# Design review: a minibinder for an Actinomycetes substrate-binding protein

This site asks a binder to cover scattered hydrophobic side chains while accommodating the hydroxyls, amides and charges between them. The target is a substrate-binding domain-containing protein from Actinomycetes, and the 69-residue minibinder meets it mainly through strands and loops. All structures and binding outcomes here are computed predictions, not measurements.

Target sequence: MRRRSFASAALVVALGMTAACSTEGAAPAAPAEGKALEAKDVRIGFANFAEPASPVLGAIDVGMRKEAEKRGWEILVLNNDRDGPTAVANAETMVSRGVTHVVEFQGDGKVAPQIMDIFNKAGIPVIAIDIAHPGAHFFGINNVESGRLSGRAGGTYAKQKWDCKPDLVTVLENEESGDVALLRTEGILKGLKEVCPDIDGVITRRNSPTTPDGSQGVARDILVSKPDAKKILALGGNDNMIIGTINAAEQLSRAGDIYGYGLGADLMLFGVDTPGLGGSTAFWYEGYAKQIYTILDRMVAGEKIPVVDSPKDPNALFNPVCAFPKDAVSSIPPLKERIDALYAKDAPAKSAAEQYCPAGTETYGLGK

Starting binder: MEKDKYDVIMFIKSGNKLAVVFVVDYGLFVLEVLEVKDEEFEKVVDELAEEILKKYKDKIKKIERIKLN

This is the structural model for those sequences.
């Protein structure tokens, strides 16, 4: 794809402006000008977080490809390989390949401005998954509201079983993860207090590693310091922290004293039993492409969508979530069948939460 | 908590199930769920760990083995 080797010829004419010469290199009119694109002119660039070998990343990859195919849109899928320099190179590749819209999933905040400079100079609108990029439409999880759902669910258990009078509430958090973790803790405490307003006096917050082994050590220290606590509610910023807390209780022969409510629902929705965990807020990562393509449809139809690039803004784009009870796991299909159903050619335009959250569970983000 | 910023592969046993989980910062990515007999659990984990390290060796900083019941 070299130039036509006629670099020299047209200069004699240059002046007549050859209407043909430079305008064909103009960026495709971005949907921001309000022009609808025909399906044949749509070219989605999707840069996935890493190799889609994992069920979650693979579900997003399958969804992105199937939704494009359904619409007759071209799609270029690249792998960011969890590497900032690779994500920058992928952004350049997408521009050179003429993508019209980008879905960016990469976690290195240091390169996010550079990636956006590349796309902004090319006039290409960007949806950024889970990690904010300046000037991109943020899409992901509302961390405050997800924490609120988990806090409310834990509080509901405490109300029903202990009249909102547990002996101890553990809240494990991770300051090193920044705003994601801080927003989840804020939400957890808010949701807990909405159900049990006078519970502050029994809350113990602790900074914790994000894996079960690390969390277990932190939780063990708490439990040893409270040997008489027999009514214990365990909350935290991800499922791992609750698993670690439950394991600490088991080591101390106190597993019968503790009830946990998680955040993410990652293990239970894959059919892995987590004793002591009563439920978790389900993020439904496998449904991401359903929601992303509703936004892309609007862009392609010529709608001017204001950019909201921060997950802290309630007007950002959020995937629907729900407080998923462990007892409901047997009522939904396994992951592969959920993916197949979500992305079947004739699948309805419904989120994963709309399809799989039990009636009566608390939700956030439906109908957006 | 610097070790929480490294990539971790977890092998989580729960009953007769083995979950292979990739931990990235605050996110969990289940790679696979297998049914494994108790007497073969350690052998299967050792074999999977070797395969995963061959495939991802420059990206994995730690392997954890977790038992839930």
């Amino acid at each position: 794809m070299r130039r036509r080797s006629f670099a020299s010829a047209a200069l004699v004419v240059a002046l007549g402006m050859t209407a043909a010469c430079s305008t064909e290199g103009a960026a495709p009119a971005a949907p921001a000008e309000g022009k609808a694109l025909e399906a044949k002119d749509v070219r989605i660039g999707f840069a996935n977080f890493a190799e889609p070998a994992s069920p979650v990343l693979g579900a997003i990859d399958v969804g992105m490809r199937k939704e494009a195919e359904k619409r007759g849109w071209e799609i270029l899928v690249l792998n960011n390989d969890r590497d900032g320099p690779t994500a920058v190179a992928n952004a350049e590749t997408m521009v050179s390949r003429g993508v019209t819209h980008v879905v960016e999933f990469q976690g290195d905040g240091k390169v996010a401005p550079q990636i956006m400079d590349i796309f902004n100079k090319a006039g290409i609108p960007v949806i950024a998954i889970d990690i904010a990029h300046p000037g991109a439409h943020f899409f992901g999880i509302n961390n405050v509201e997800s924490g609120r759902l988990s806090g409310r669910a834990g509080g509901t258990y405490a109300k029903q079983k202990w009249d909102c009078k547990p002996d101890l509430v553990t809240v494990l958090e991770n300051e090193e993860s920044g705003d994601v973790a801080l927003l989840r803790t804020e939400g957890i405490l808010k949701g807990l207090k909405e159900v049990c307003p006078d519970i502050d006096g029994v809350i113990t917050r602790r900074n914790s590693p994000t894996t079960p082994d690390g969390s277990q050590g932190v939780a063990r220290d708490i439990l040893v310091s409270k040997p008489d606590a027999k009514k214990i509610l365990a909350l935290g910023g991800n499922d791992n922290m609750i698993i670690g807390t439950i394991n600490a209780a088991e080591q101390l022969s106190r597993a019968g004293d503790i009830y946990g409510y998680g955040l993410g629902a990652d293990l239970m929705l894959f059919g892995v039993d987590t004793p002591g965990l009563g439920g978790s807020t389900a993020f439904w990562y496998e449904g991401y492409a359903k929601q992303i393509y509703t936004i892309l449809d609007r862009m392609v139809a010529g709608e001017k969508i204001p950019v909201v690039d921060s997950p802290k803004d309630p007007n950002a784009l959020f995937n629907p979530v729900c407080a998923f009870p462990k007892d409901a796991v047997s009522s939904i299909p396994p992951l592969k069948e959920r993916i197949d159903a979500l992305y079947a050619k004739d699948a309805p335009a419904k989120s994963a939460a709309e399809q799989y959250c039990p009636a009566g569970t608390e939700t956030y983000g439906l109908g957006k | 908590m610097e070790k929480d910023k490294y990539d971790v592969i977890m092998f989580i046993k729960s009953g007769n199930k083995l979950a292979v989980v990739f931990v990235v910062d605050y996110g969990l990515f289940v790679l696979e769920v297998l049914e494994v007999k108790d007497e073969e659990f350690e052998k299967v984990v050792d074999e999977l760990a070797e395969e995963i390290l061959k495939k991802y060796k420059d990206k994995i900083k730690k392997i954890e083995r977790i038992k839930l019941n």

Each variant is made from, and compared with, the best design so far, called the baseline.

## 1. D7E

Binder Asp7, on the first strand, forms a salt bridge with target Arg82. The D7E replacement is predicted to leave affinity about the same. Glu7 holds no steady contact, while neighbouring Val8 gains one with target Thr211, suggesting that the bridge is dispensable. The baseline stays.

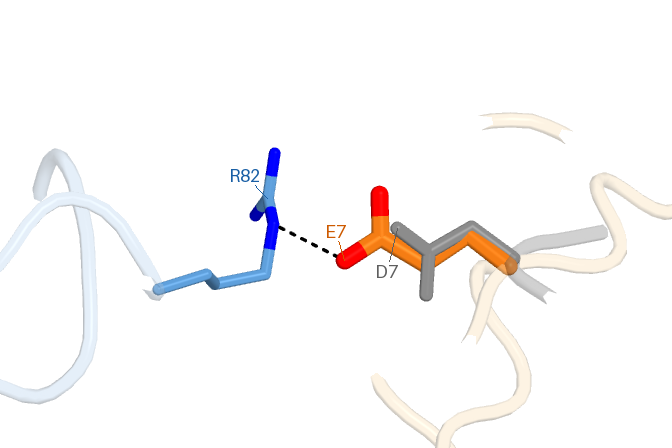
D7E beside target Arg82, with the old side chain gray, the new one orange and the target blue. Only one of the repeated predictions is pictured each time, with dashes for its possible hydrogen bonds; the text counts only contacts that most of the models share.

## 2. V33A/E64D/I66N

Binder Val33, on the third strand, touches target Val272. On the fourth, Glu64 hydrogen-bonds to target Thr211 near the like-charged Asp213, and Ile66 rests against target Pro212 and Asp213. The computed verdict is strongly detrimental, and the variant is dropped. It cannot be placed reliably on the target. Lost hydrophobic surface and a shorter acid are plausible causes, but cannot be separated.

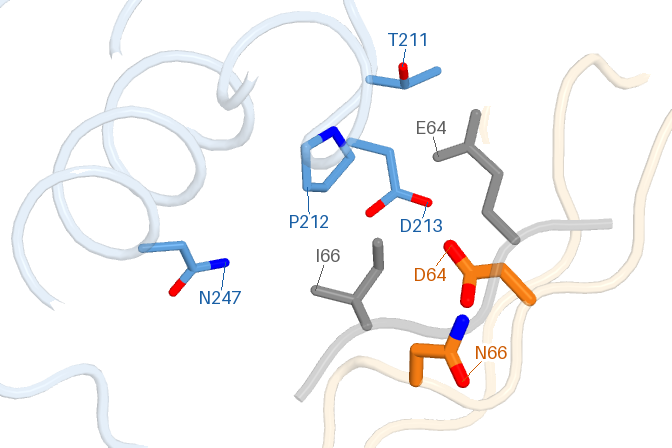
E64D and I66N with target Thr211, Pro212, Asp213 and Asn247.

## 3. M1L/E64P/K67L

The binder's terminal Met1 has no steady partner, Glu64 bonds to target Thr211, and Lys67 grazes target Asn247. The model estimates that these replacements greatly diminish binding, so the baseline stands. No dependable complex emerges. Proline removes both the carboxylate and a backbone NH and may distort the fourth strand, although its effect is not isolated.

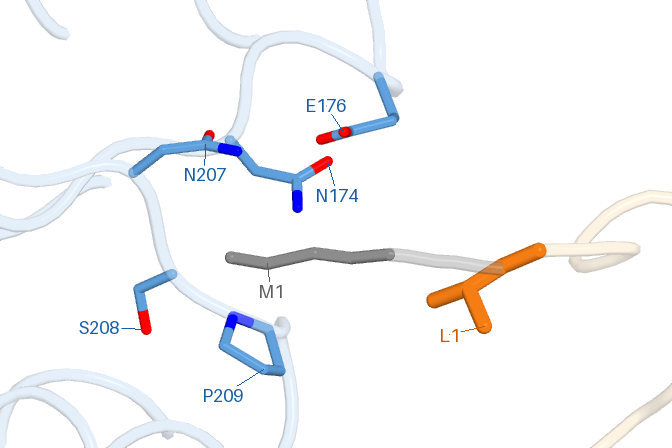
M1L overlaid on the earlier pose, near target Asn174, Glu176, Asn207, Ser208 and Pro209.

## 4. M10H/V21Y/L31M

Across the binder's strands, Met10 contacts target Thr211, Pro212 and Asn240, Val21 skims target Leu267, and Leu31 meets target Ser54. Predicted affinity falls far below the baseline, which is kept. The binding geometry is uncertain. Polar histidine may suit the surface poorly, or the bulky tyrosine may crowd it.

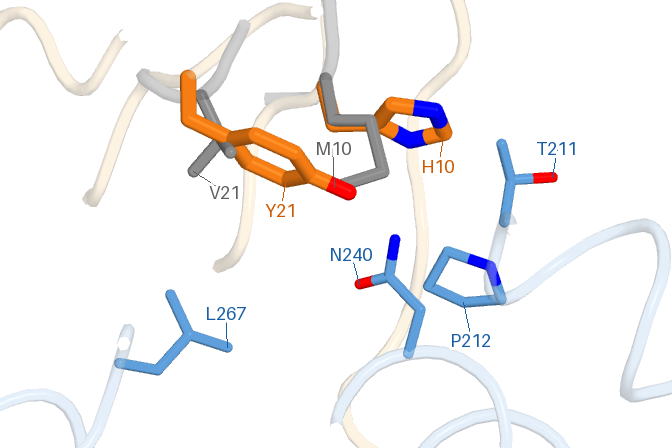
M10H and V21Y overlaid on the earlier pose, with target Thr211, Pro212, Asn240 and Leu267.

## 5. K5G/Y26I/F29Y

In the binder's loops, Lys5 brushes target Glu176, and Tyr26 lies against a broad target patch including Ser177, Ala181, Arg184 and Met241. Third-strand Phe29 contacts target Val56 and Leu57. Together the replacements boost predicted affinity, and all three enter the baseline.

The binder shifts. Ile26 keeps much of the tyrosine's packing and adds backbone hydrogen bonds with target Ser177 and Asn238. Gly5 has no steady partner, and Tyr29 only grazes target Val56, Asp130 and Tyr285. Binder Val8, Asp25 and Leu28 gain contacts, while Val24 leaves target Phe49. A smaller side chain at 26 may let the loop settle into hydrogen-bonding range, but the credit belongs to the set.

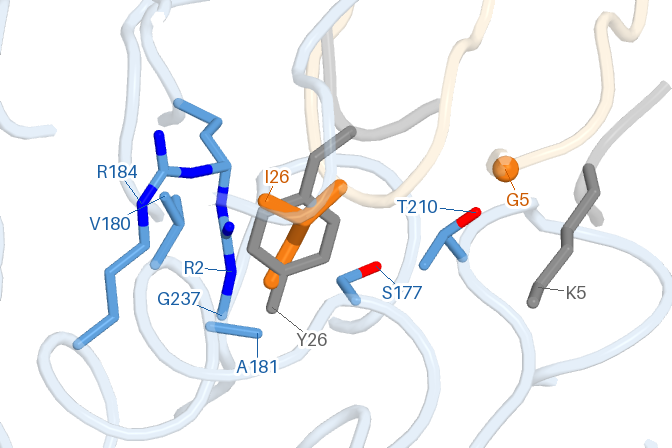
Y26I and K5G with target residues including Ser177, Ala181, Arg184 and Thr210.

## 6. V24S/E64K/I66K

Binder Val24, on the second strand, now lacks a steady contact, while Glu64 and Ile66 cover target Thr211 through Asp213. This variant is judged severely detrimental to predicted binding and is set aside. No reliable arrangement is found. Lysines might seem to complement target Asp213, but any attraction may be outweighed by disrupted packing and hydrogen bonding.

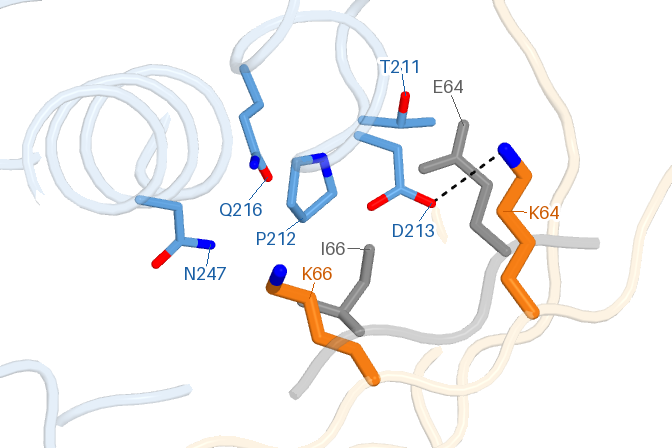
I66K and E64K with target Thr211, Pro212, Asp213, Gln216 and Asn247.

## 7. V8R/V23P/Y56L

Binder Val8 leans on target Thr211, second-strand Val23 lightly meets target Thr210, Thr211 and Asn240, and helical Tyr56 skims target Asp81. By the model's estimate, binding weakens sharply, leaving the baseline unchanged. In a shifted pose, Arg8 scarcely reaches Thr211 and Pro23 has no steady partner. Despite new contacts elsewhere, binder Asp7 loses target Arg82 and Met10 loses target Asn240. Proline may disturb strand pairing, and arginine may fit poorly.

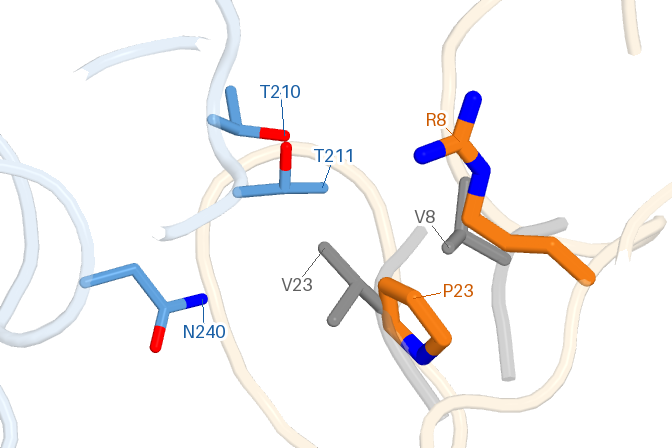
V23P and V8R with target Thr210, Thr211 and Asn240.

## 8. I26V

Binder Ile26 occupies the target patch around Ala181 and Arg184. With valine, predicted affinity is roughly retained, and isoleucine stays in the baseline. The pose shifts and packing at this position narrows to those two residues, yet the backbone hydrogen bonds with target Ser177 and Asn238 persist. They may matter more than the extra carbon.

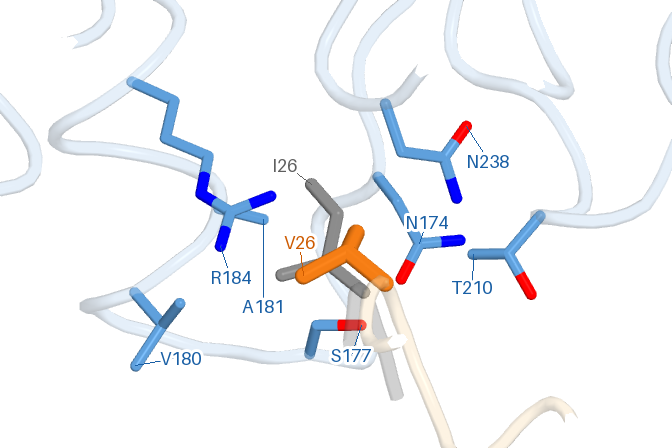
I26V with target residues including Ser177, Ala181, Arg184 and Asn238.

## 9. L28Q

Binder Leu28, on the third strand, sits against polar target residues Asn238, Asn240 and Asp266. The L28Q replacement raises predicted affinity and is carried forward. Gln28 hydrogen-bonds to Asn240 and Asp266 while still resting against the latter. Its amide probably satisfies groups that leucine could only cover, outweighing the lost contacts of binder Asp25 with target Ser177 and binder Lys59 with target Arg82.

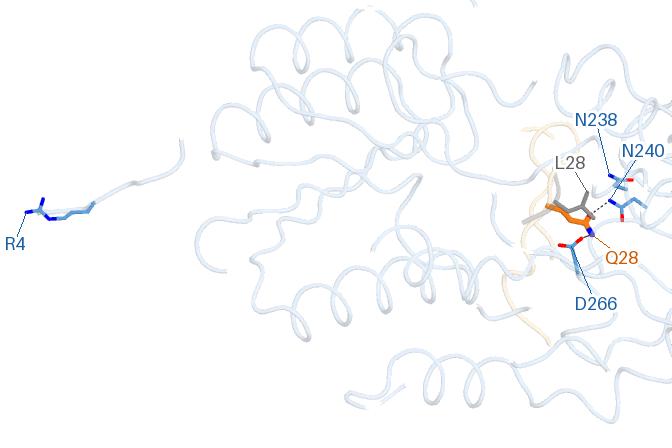
L28Q with target Arg4, Asn238, Asn240 and Asp266.

## 10. D25Y/L31V/L68I

Binder loop residue Asp25 makes a backbone hydrogen bond with target Thr210, Leu31 touches target Ser54, and Leu68, near the terminus, touches target Thr274. The modelled verdict is heavily unfavorable, and the baseline holds. Those contacts survive, and the new residues add target Ser177, Phe6 and Ile243, respectively. However, binder Lys17 trades its hydrogen bond to the target Gly271 backbone for simple contact, and Gln28 loses packing against target Asp266. These changes do not clearly explain so large a drop.

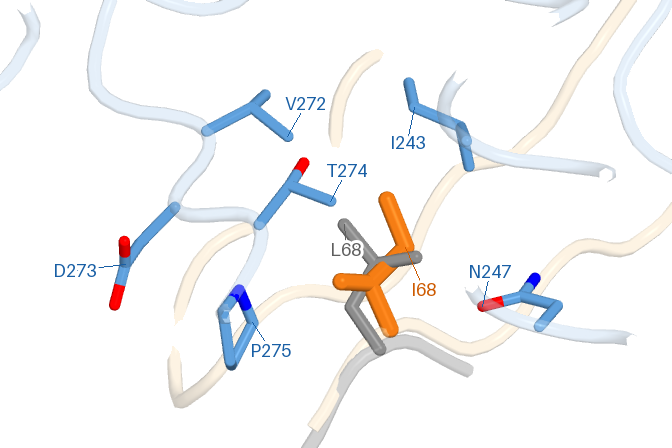
L68I with target residues including Ile243, Thr274 and Pro275.

## 11. A19S

Binder Ala19, on the second strand, lightly contacts target Leu267 and Val272. The model estimates far weaker binding with serine, so alanine stays. The variant has no trustworthy placement. A hydroxyl may be costly to bury between these nonpolar side chains.

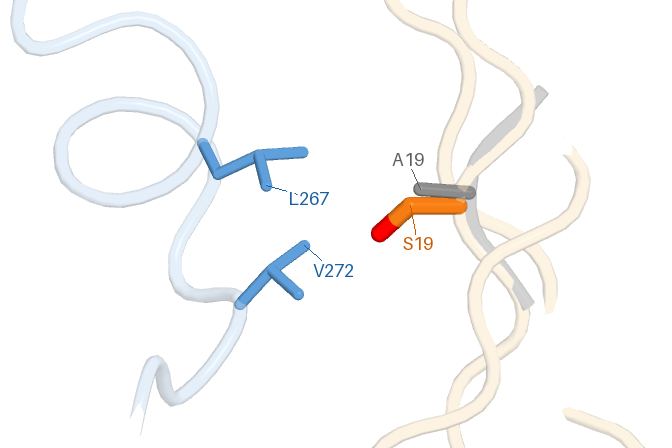
A19S overlaid on the earlier pose, beside target Leu267 and Val272.

## 12. A19D

The same binder alanine, facing target Leu267 and Val272, becomes aspartate. Expected affinity is greatly diminished relative to the baseline, which remains. The pose is again unresolved. Both results suggest that this position tolerates polarity or added bulk poorly.

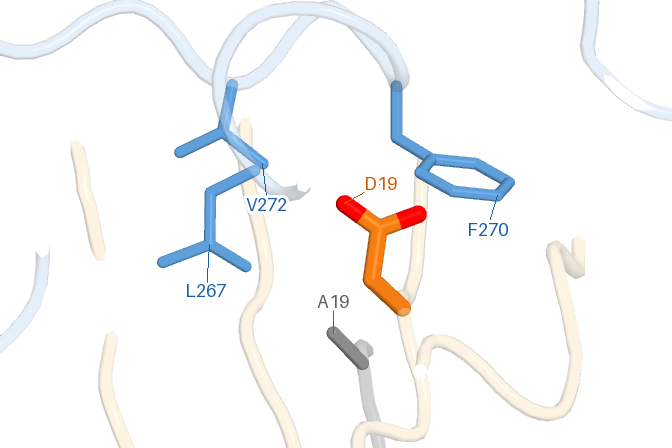
A19D with target Leu267, Phe270 and Val272.

## 13. V8G/L31N/E64Y

Binder Val8 and Glu64 both contact target Thr211, and Leu31 meets target Ser54. These replacements severely compromise predicted affinity and are discarded. New contacts cannot be assigned with confidence. Glycine may loosen the first strand, asparagine offers less nonpolar surface, and tyrosine may not reproduce glutamate's hydrogen bond.

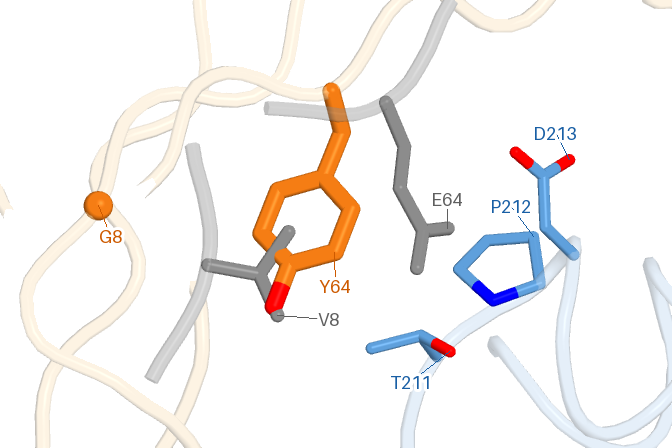
E64Y and V8G with target Thr211, Pro212 and Asp213.

## 14. D25M/V30A/K67R

Binder Asp25 has its backbone bond with target Thr210, third-strand Val30 contacts target Phe270, and Lys67 brushes target Asn247. The predicted effect is strongly detrimental, and none is kept. These contacts persist and Met25 adds target Ser177, but binder Lys17 again loses its hydrogen bond to target Gly271. That loss, the missing aspartate or thinner coverage of Phe270 could contribute; the contacts do not settle it.

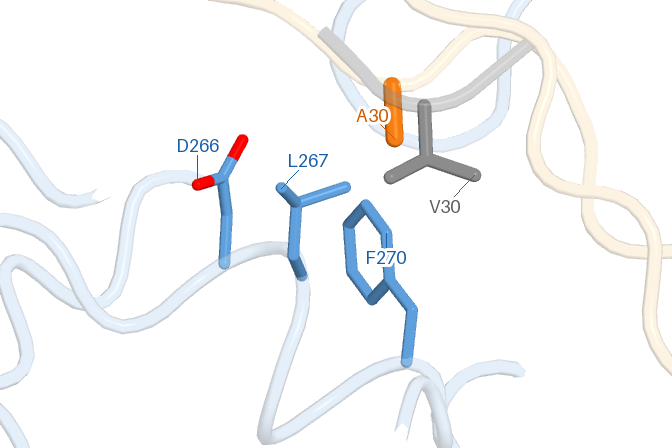
V30A with target Asp266, Leu267 and Phe270.

## The resulting design and what the target favors

The best design carries K5G/Y26I/L28Q/F29Y. It is predicted to bind far better than the start, with a confidently modelled interface.

Final binder: MEKDGYDVIMFIKSGNKLAVVFVVDIGQYVLEVLEVKDEEFEKVVDELAEEILKKYKDKIKKIERIKLN

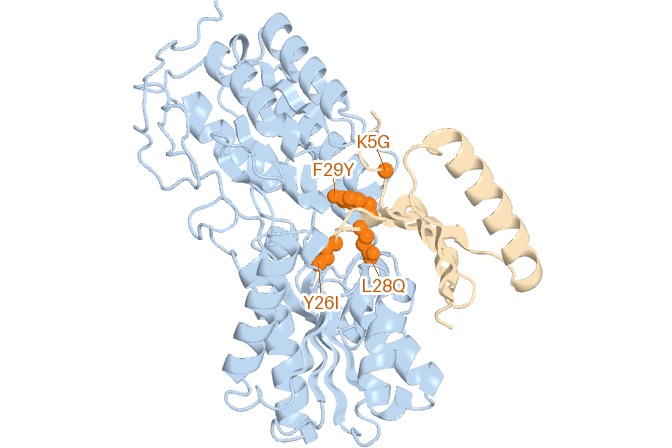
The final complex, with the target pale blue, the binder pale orange and side chains that differ from the start as orange spheres.

The predictions favor a hydrogen-bonding amide at binder position 28, facing target Asn240 and Asp266; this is the only gain traced to a single replacement. At position 26 they accept isoleucine or valine, with backbone bonds to target Ser177 and Asn238.

The favored design keeps nonpolar Val8, Met10 and Ile66 around target Thr211 and Pro212, and Ile12, Ala19, Val30 and Val33 along target Leu267, Phe270 and Val272. Binder Glu64 and the Lys17 hydrogen bond also appear worth keeping, though that evidence comes from combined replacements.

The predictions most clearly disfavor polar residues at binder position 19. Less directly, they argue against strand prolines, lysines opposite target Asp213, and treating extra contacts as evidence of better binding.